User: The target is the archaeal transcription elongation factor NusA: MLEYPICEICLKTGILCSGCEEKLAKGEITRLEVELATILYRLEKKHKTLSEINRVKTLEENDLVVLITEEGKAGVLIGKGGKIAKIISKKLKRKIRVVEDTKDYRRIAQDLLAPARVIGVNIVYPPNESSKFKVLVAKQDITKLPASITTLERLLAKLLGKEVVVAPI

The starting nanobody is: QVQLVESGGGLVQAGDSLRLSCAASGRTANLYLMGWFRQAPGKERERVASINLLLSRTDYADSVKGRFTISRDNAKRTLYLQMNTLKPEDTAVYYCAATDYSGKTYWGQGTQVTVSS

Backbone model:
């Protein structure tokens, strides 16, 4: 069952109580997290399979929102034919991508960059610098990327915990 | 705009255990990385352990692998370091650190851990 960052009364009414307003004002939760919570609460009532997910974390860079599920649960959040993901994207008025909390960094990159094809994820050891990930993308798929290369590099760096270069090949 | 307060340090004997805590307050929703660092007298500060808050990934310095465990209580916004089988070379000031989405790193004031032989 999904964990929510605001109380159930706030989820039902769409109006934050004083306690949840204080969390927002203090920066303990974000406006995006509140907005997503209200969307997911209503979707969970209609789509009981969403109760298989315990928590959805968020990461945002520019216009792209990344939703992070437990490993094996991204398909539940995306839904058949992408239906649930499309509803979330429409209500947020943002592009979304769903990735899993997994050690398979190639899968994270592929899910984030879809429908562009990720050829590979390599570790690069530049002289006199810390190692980096190099995410190789099919050159013909550059126009299919969901955001600018700079935006995707910033998102991947936070997800993978290391500096990331996204390069066409 | 993030404050980090460490606690749980002290004087212990070799082989003992100790648990450090780091309470985070302020604009914590934008943190994605937290960790523990230590600095022994006359040495540079070194990373001990880290946890990525977006993924459930932890990382450890080789010198503490198998003895130390980093964890986080999401409800309390508290980071922990469980230190088992302590050695005199673990003696240091231990610092909590957190990094937000902008890349800014926040530091606590540190807590002393002293391990006597």
């Amino acid at each position: 069952m999904l964990e929510y960052p605001i109380c159930e009364i706030c989820l039902k009414t769409g109006i934050l109580c004083s306690g949840c307003e204080e969390k927002l004002a203090k920066g303990e939760i974000t406006r995006l997290e509140v907005e997503l919570a209200t969307i997911l609460y209503r979707l969970e009532k209609k789509h009981k399979t969403l109760s298989e997910i315990n928590r959805v974390k968020t990461l945002e860079e520019n216009d792209l929102v990344v939703l992070i599920t437990e490993e094996g649960k991204a398909g539940v959040l995306i839904g058949k034919g992408g239906k649930i993901a499309k509803i979330i994207s429409k209500k947020l008025k943002r592009k979304i991508r769903v990735v899993e909390d997994t050690k398979d960094y190639r899968r994270i990159a592929q899910d984030l960059l879809a429908p562009a094809r990720v050829i590979g994820v390599n570790i690069v050891y530049p002289p006199n610098e810390s190692s980096k990930f190099k995410v190789l993308v099919a050159k013909q798929d550059i126009t299919k990327l969901p955001a600018s290369i700079t935006t995707l590099e910033r998102l991947l760096a936070k997800l993978l915990g290391k500096e990331v270069v996204v390069a066409p090949i | 705009q993030v404050q980090l307060v460490e606690s749980g340090g002290g004087l212990v004997q070799a082989g003992d255990s100790l648990r450090l805590s780091c309470a985070a307050s302020g604009r914590t929703a934008n943190l994605y990385l937290m960790g523990w660092f230590r600095q022994a007298p006359g040495k540079e500060r070194e990373r001990v352990a880290s946890i990525n808050l977006l993924l459930s990934r932890t990382d450890y310095a080789d010198s503490v692998k198998g003895r130390f465990t980093i964890s986080r209580d999401n409800a309390k916004r508290t980071l922990y370091l469980q230190m088992n089988t302590l050695k005199p070379e673990d003696t240091a000031v231990y610092y909590c650190a957190a990094t937000d989405y902008s890349g800014k790193t926040y530091w606590g004031q540190g807590t002393q851990v002293t391990v006597s032989s």

How does it sit on the target?

Expert: Numbering runs sequentially along each chain. In the binder's CDR1, Thr28 and Ala29 form backbone hydrogen bonds with target Gly27. In CDR2, Leu54 nestles against target Leu59, Ile68, Lys158 and Leu159, while Ser56 bonds to target Asp101. Binder Tyr32, Asn52 and Tyr101 converge on target Lys158, and framework Arg77 forms a salt bridge with target Glu28. All structures and binding outcomes here are computed, not measured.

User: What happens on changing binder leucine 55 to isoleucine and tyrosine 101 to leucine?

Expert: Predicted binding is stronger, and this becomes the parent sequence. Ile55 keeps its contacts with target Asp101 and Leu159 and adds Ile108, suggesting a better hydrophobic fit. Leu101 gives up tyrosine's hydrogen bonds but still rests against target Leu59 and Lys158. Either substitution could account for the gain.

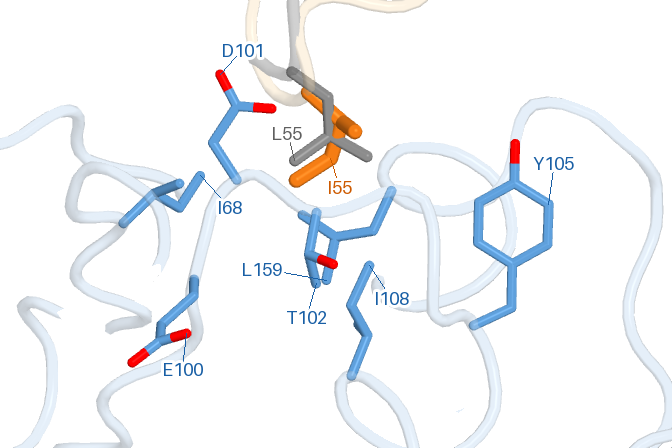
Leucine 55 to isoleucine near target Asp101, Ile108 and Leu159, with the old side chain gray, the new orange and target residues blue. In every panel, a dashed line is a polar contact in that particular model; only those that persist from model to model count as bonds in the text.

User: And asparagine 30 to glycine with isoleucine 55 to threonine?

Expert: This step gives weaker predicted binding, so the parent sequence stays. Gly30 loses only a glancing contact with target Thr30. Thr55 bonds to the backbone of target Leu159 but no longer packs against Asp101 or Ile108, perhaps being too small and polar. Binder Ser56, Arg57 and Arg77 also lose polar contacts.

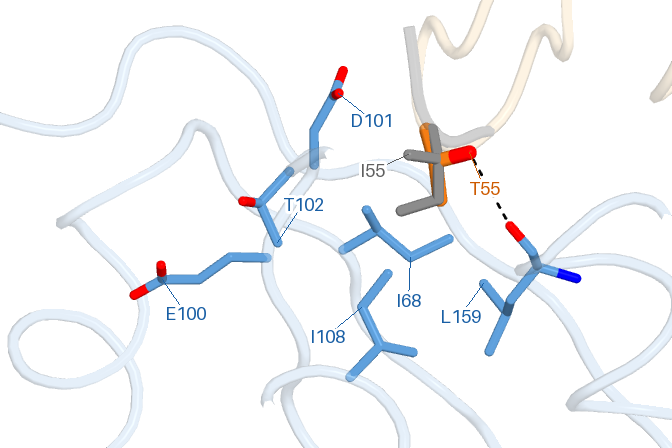
Isoleucine 55 to threonine beside target Asp101, Ile108 and Leu159.

User: What about leucine 53 to lysine and isoleucine 55 to phenylalanine?

Expert: Predicted binding is far weaker, and no reliable complex emerges. Leu53 bonds through its backbone to target Lys57 in the parent sequence, while Ile55 fits against target Ile108 and Leu159. A ring may crowd that patch, or the two lysines may repel.

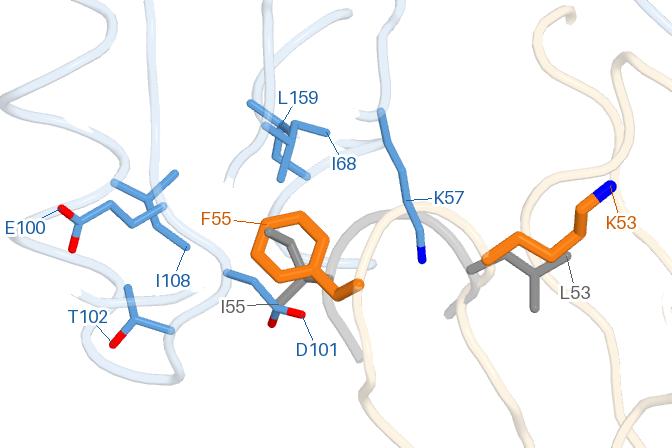
Leucine 53 to lysine and isoleucine 55 to phenylalanine, with target Lys57, Ile108 and Leu159.

User: How do arginine 27 to valine and leucine 53 to tyrosine fare?

Expert: They weaken predicted binding. Val27 still touches target Gly27 but lacks arginine's reach to target Ala25 and Lys26. Tyr53 preserves the backbone bond to target Lys57. Binder Lys76 also ends up near target Arg55, a possible charge repulsion.

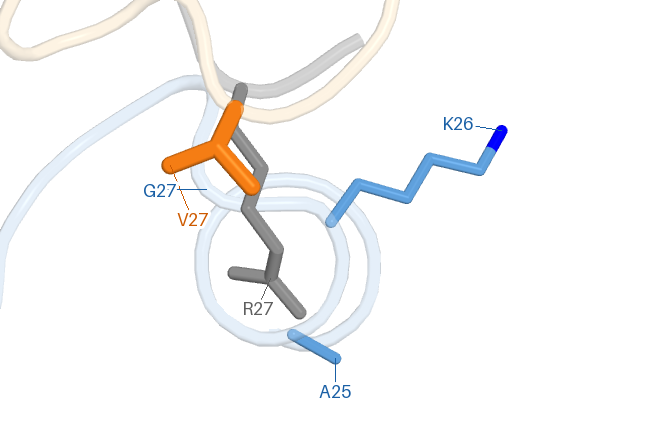
Arginine 27 to valine beside target Ala25, Lys26 and Gly27.

User: And alanine 29 to leucine with leucine 54 to isoleucine?

Expert: Binding is predicted to be much weaker, with no dependable placement. Ala29 normally sits against target Glu28 and Ile29, where leucine may be too large. Isoleucine branches closer to the backbone than Leu54 and may fit poorly among target Leu59, Ile68 and Leu159.

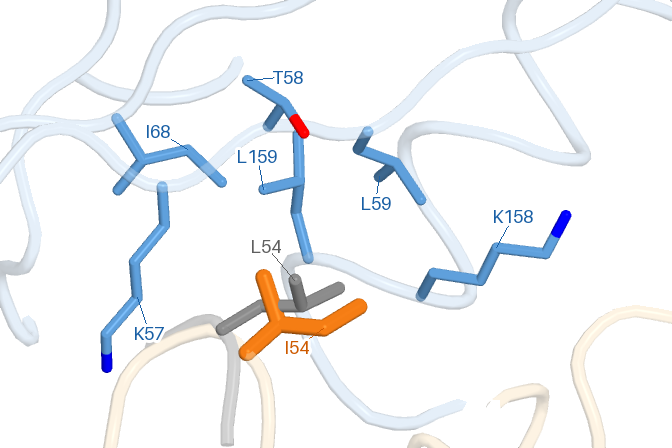
Leucine 54 to isoleucine among target Leu59, Ile68, Lys158 and Leu159.

User: What follows from tyrosine 32 to serine and leucine 53 to proline?

Expert: Far weaker predicted binding, and an uncertain complex. Serine removes the ring that lies against target Lys158. Proline lacks an amide hydrogen and restricts the loop, so it could disrupt the backbone bond to target Lys57.

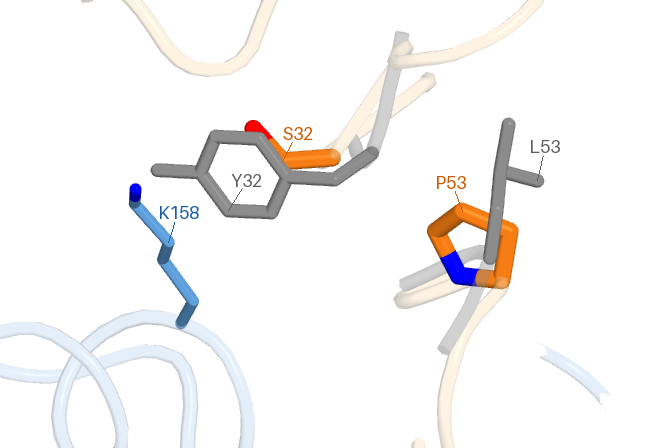
Tyrosine 32 to serine and leucine 53 to proline, with target Lys158.

User: What about threonine 28 to asparagine and serine 56 to asparagine?

Expert: Predicted binding weakens sharply, leaving no trustworthy arrangement to inspect. Thr28 holds target Gly27 through its backbone, whereas Ser56 engages target Asp101 with both backbone and hydroxyl. The longer asparagine might spoil that close pairing, though neither substitution is tested alone.

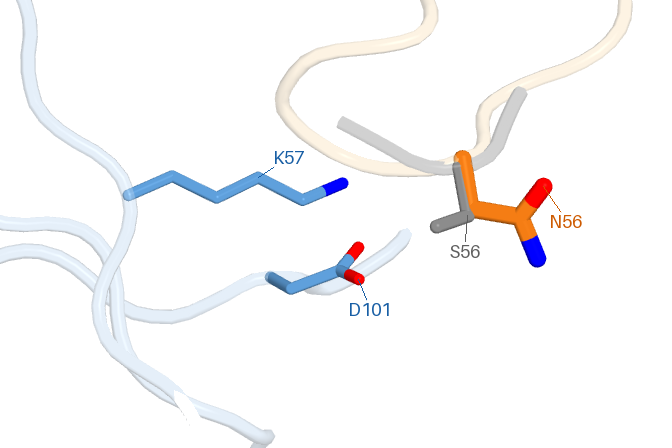
Serine 56 to asparagine near target Lys57 and Asp101.

User: And glycine 26 to threonine with leucine 53 to phenylalanine?

Expert: This step makes predicted binding far weaker. Phe53 keeps the backbone bond to target Lys57, but Thr26 loses glycine's faint contacts, and binder Arg27 and Thr28 let go of target Ala25 and Gly27. Glycine may permit a CDR1 shape that threonine resists.

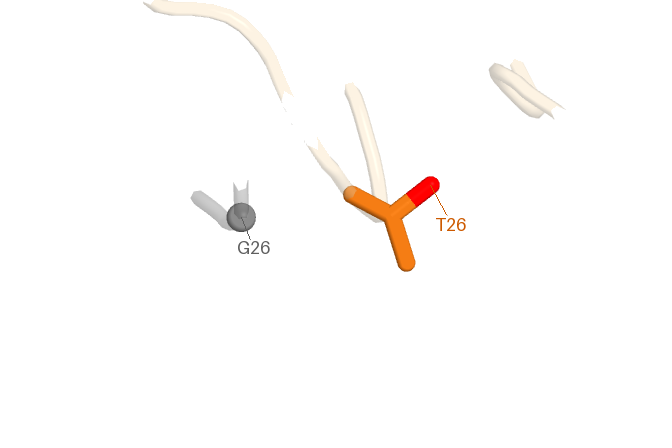
Glycine 26 to threonine, with no target residue near enough to draw.

User: How about glycine 26 to glutamate and asparagine 52 to histidine?

Expert: Predicted binding is weaker. Glu26 only grazes target Lys26. His52 keeps the bond to target Lys158 and adds contact with Leu159. Binder Arg27 gains a backbone bond to target Lys26, while binder Leu54 loses one to target Lys57. These mixed changes don't clearly explain the decline.

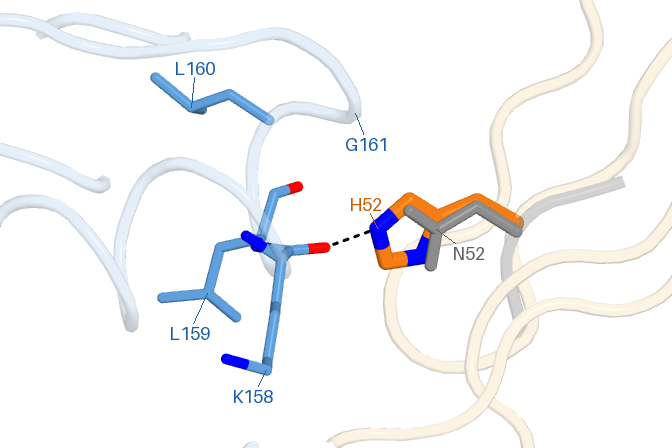
Asparagine 52 to histidine beside target Lys158, Leu159 and Leu160.

User: What do serine 56 to threonine and leucine 101 to threonine do?

Expert: They strengthen predicted binding, and both enter the parent sequence. Thr56 retains a hydroxyl and serine's bonds to target Asp101. Thr101 still lies against target Leu59 and Lys158 and adds a backbone bond to the latter. The loops may settle better, but neither substitution can take sole credit.

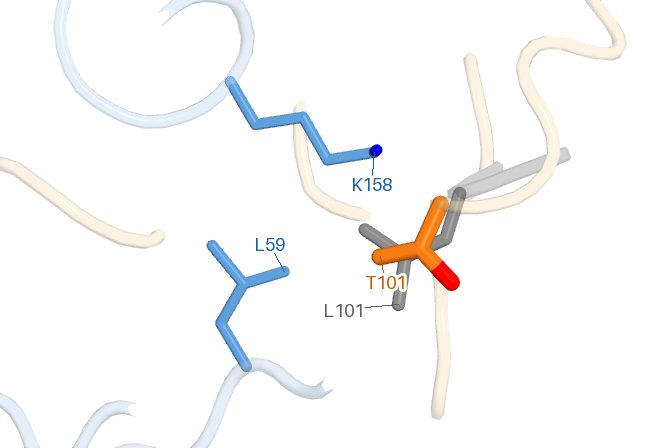
Leucine 101 to threonine beside target Leu59 and Lys158.

User: And leucine 33 to glutamate with threonine 101 to leucine?

Expert: Predicted binding comes out weaker. Binder position 33 makes no lasting contact either way. Leu101 keeps threonine's contacts, so the backbone bond to target Lys158 doesn't require threonine. Binder Ile55 slips off target Ile108, but contacts at the substituted sites offer no explanation.

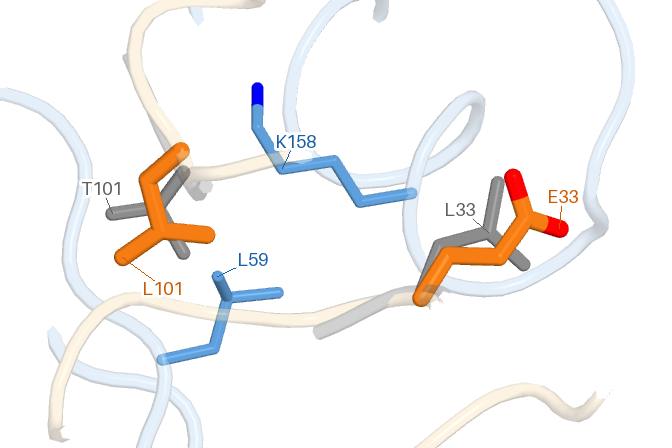
Leucine 33 to glutamate and threonine 101 to leucine, with target Leu59 and Lys158.

User: What about alanine 29 to lysine and threonine 56 to asparagine?

Expert: Much weaker binding is predicted, without a reliable docking. Lysine may not fit where alanine meets target Glu28 and Ile29, and asparagine removes the hydroxyl that bonds to target Asp101. Both ideas agree with earlier steps, though neither is isolated.

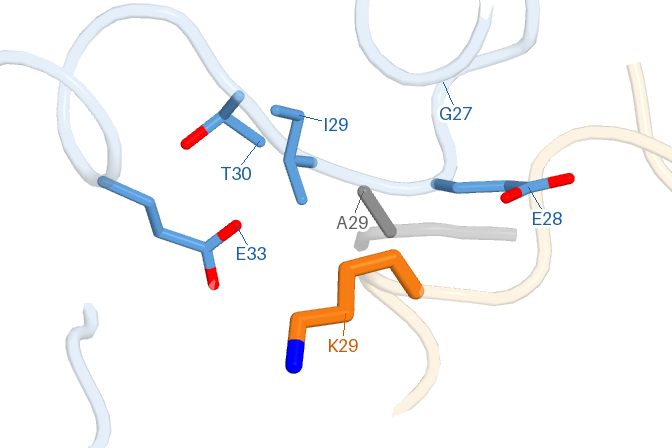
Alanine 29 to lysine near target Gly27, Glu28 and Ile29.

User: And leucine 33 to glutamate with glycine 103 to phenylalanine?

Expert: Predicted binding is stronger, making this the parent sequence. Glu33 still has no steady partner. Where glycine made no lasting contact, Phe103 lies against target Arg154, Ala157 and Lys158, whose aliphatic portions can support a ring. That plausibly outweighs binder Leu54 losing its backbone bond to target Lys57, although Glu33 could contribute indirectly.

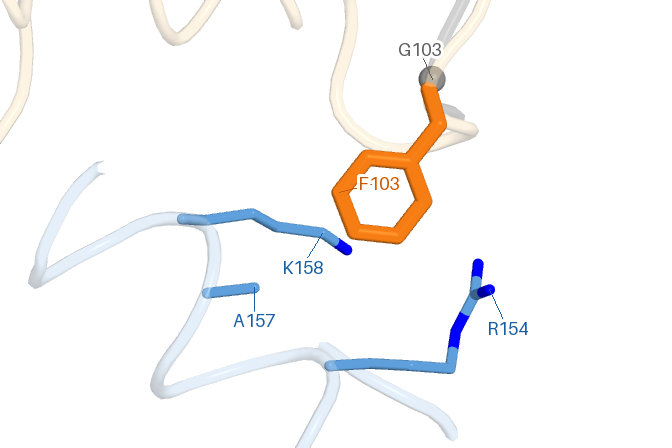
Glycine 103 to phenylalanine beside target Arg154, Ala157 and Lys158.

User: How do leucine 53 to tryptophan and leucine 54 to glutamate fare?

Expert: They leave predicted binding far weaker and the complex unresolved. Glutamate would put charge where Leu54 meets target Leu59, Ile68 and Leu159, which is probably costly. Bulky tryptophan might also disturb the backbone bond to target Lys57.

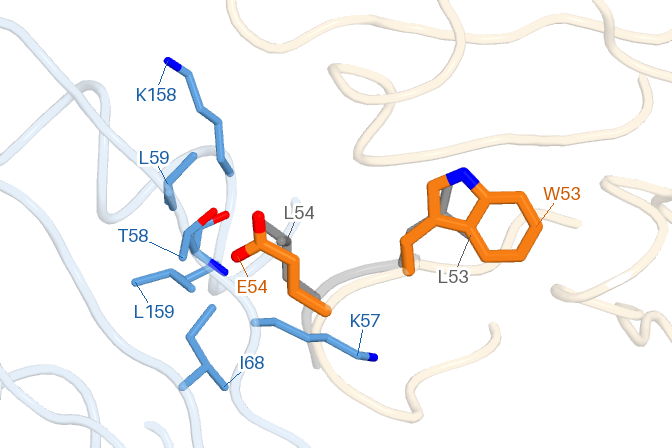
Leucine 53 to tryptophan and leucine 54 to glutamate, overlaid on the earlier pose near target Lys57, Leu59 and Ile68.

User: What about glycine 26 to glutamine and isoleucine 55 to tyrosine?

Expert: Predicted binding is much weaker, with no convincing placement. Like phenylalanine, tyrosine may overfill isoleucine's space beside target Ile108 and Leu159. Replacing Gly26, which only brushes the target, could also reshape CDR1.

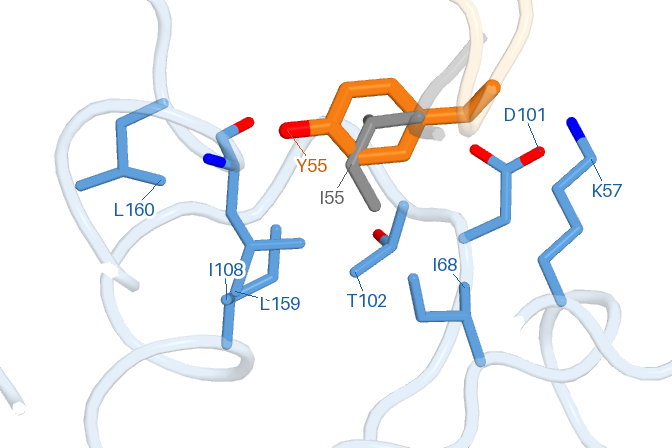
Isoleucine 55 to tyrosine, overlaid on the earlier pose near target Asp101, Ile108 and Leu159.

User: And glycine 26 to asparagine with leucine 54 to aspartate?

Expert: This step greatly weakens predicted binding and yields no dependable structure. Short, charged aspartate seems a poor replacement for leucine against target Leu59, Ile68 and Leu159, and losing glycine's flexibility may add to the cost.

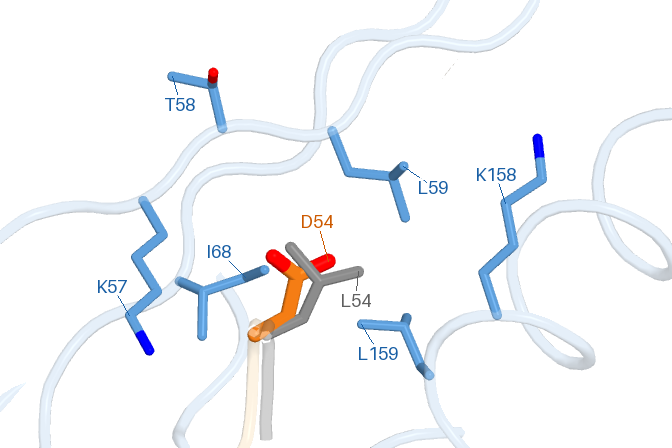
Leucine 54 to aspartate, overlaid on the earlier pose among target Leu59, Ile68 and Leu159.

User: Which design is best overall?

Expert: The one carrying Glu33, Ile55, Thr56, Thr101 and Phe103, whose predicted binding is far stronger than the starting design's: QVQLVESGGGLVQAGDSLRLSCAASGRTANLYEMGWFRQAPGKERERVASINLLITRTDYADSVKGRFTISRDNAKRTLYLQMNTLKPEDTAVYYCAATDTSFKTYWGQGTQVTVSS

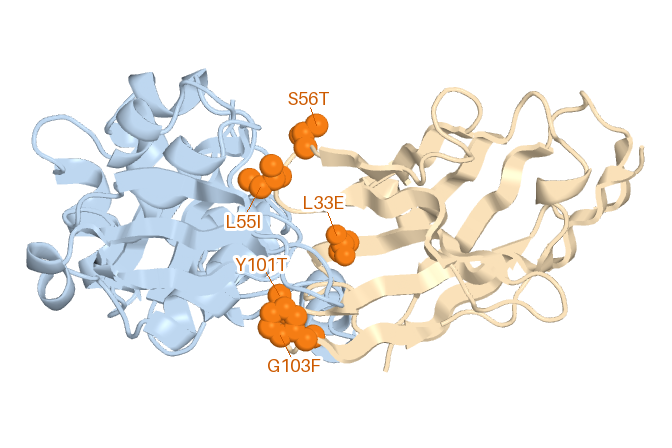
The final complex, with the target pale blue, the binder pale orange and side chains that differ from the start as orange spheres.

User: What does this target want from a binder?

Expert: The predictions favor aliphatic side chains in CDR2: Leu54 against target Leu59, Ile68 and Leu159, and Ile55 against target Ile108. Beside them, a small hydroxyl residue at binder position 56 suits target Asp101. Binder Tyr32, Asn52, Thr101 and aromatic Phe103 gather around target Lys158. In CDR1, flexible Gly26, long Arg27 and small Ala29 appear to support the backbone pairing with target Gly27, while binder Arg77 complements target Glu28.

On the binder, the predictions argue against charge or altered branching at 54, rings or threonine at 55, asparagine at 56, bulk at 29, and replacing Gly26 or Leu53. Because the substitutions come in pairs, each of these preferences remains an inference.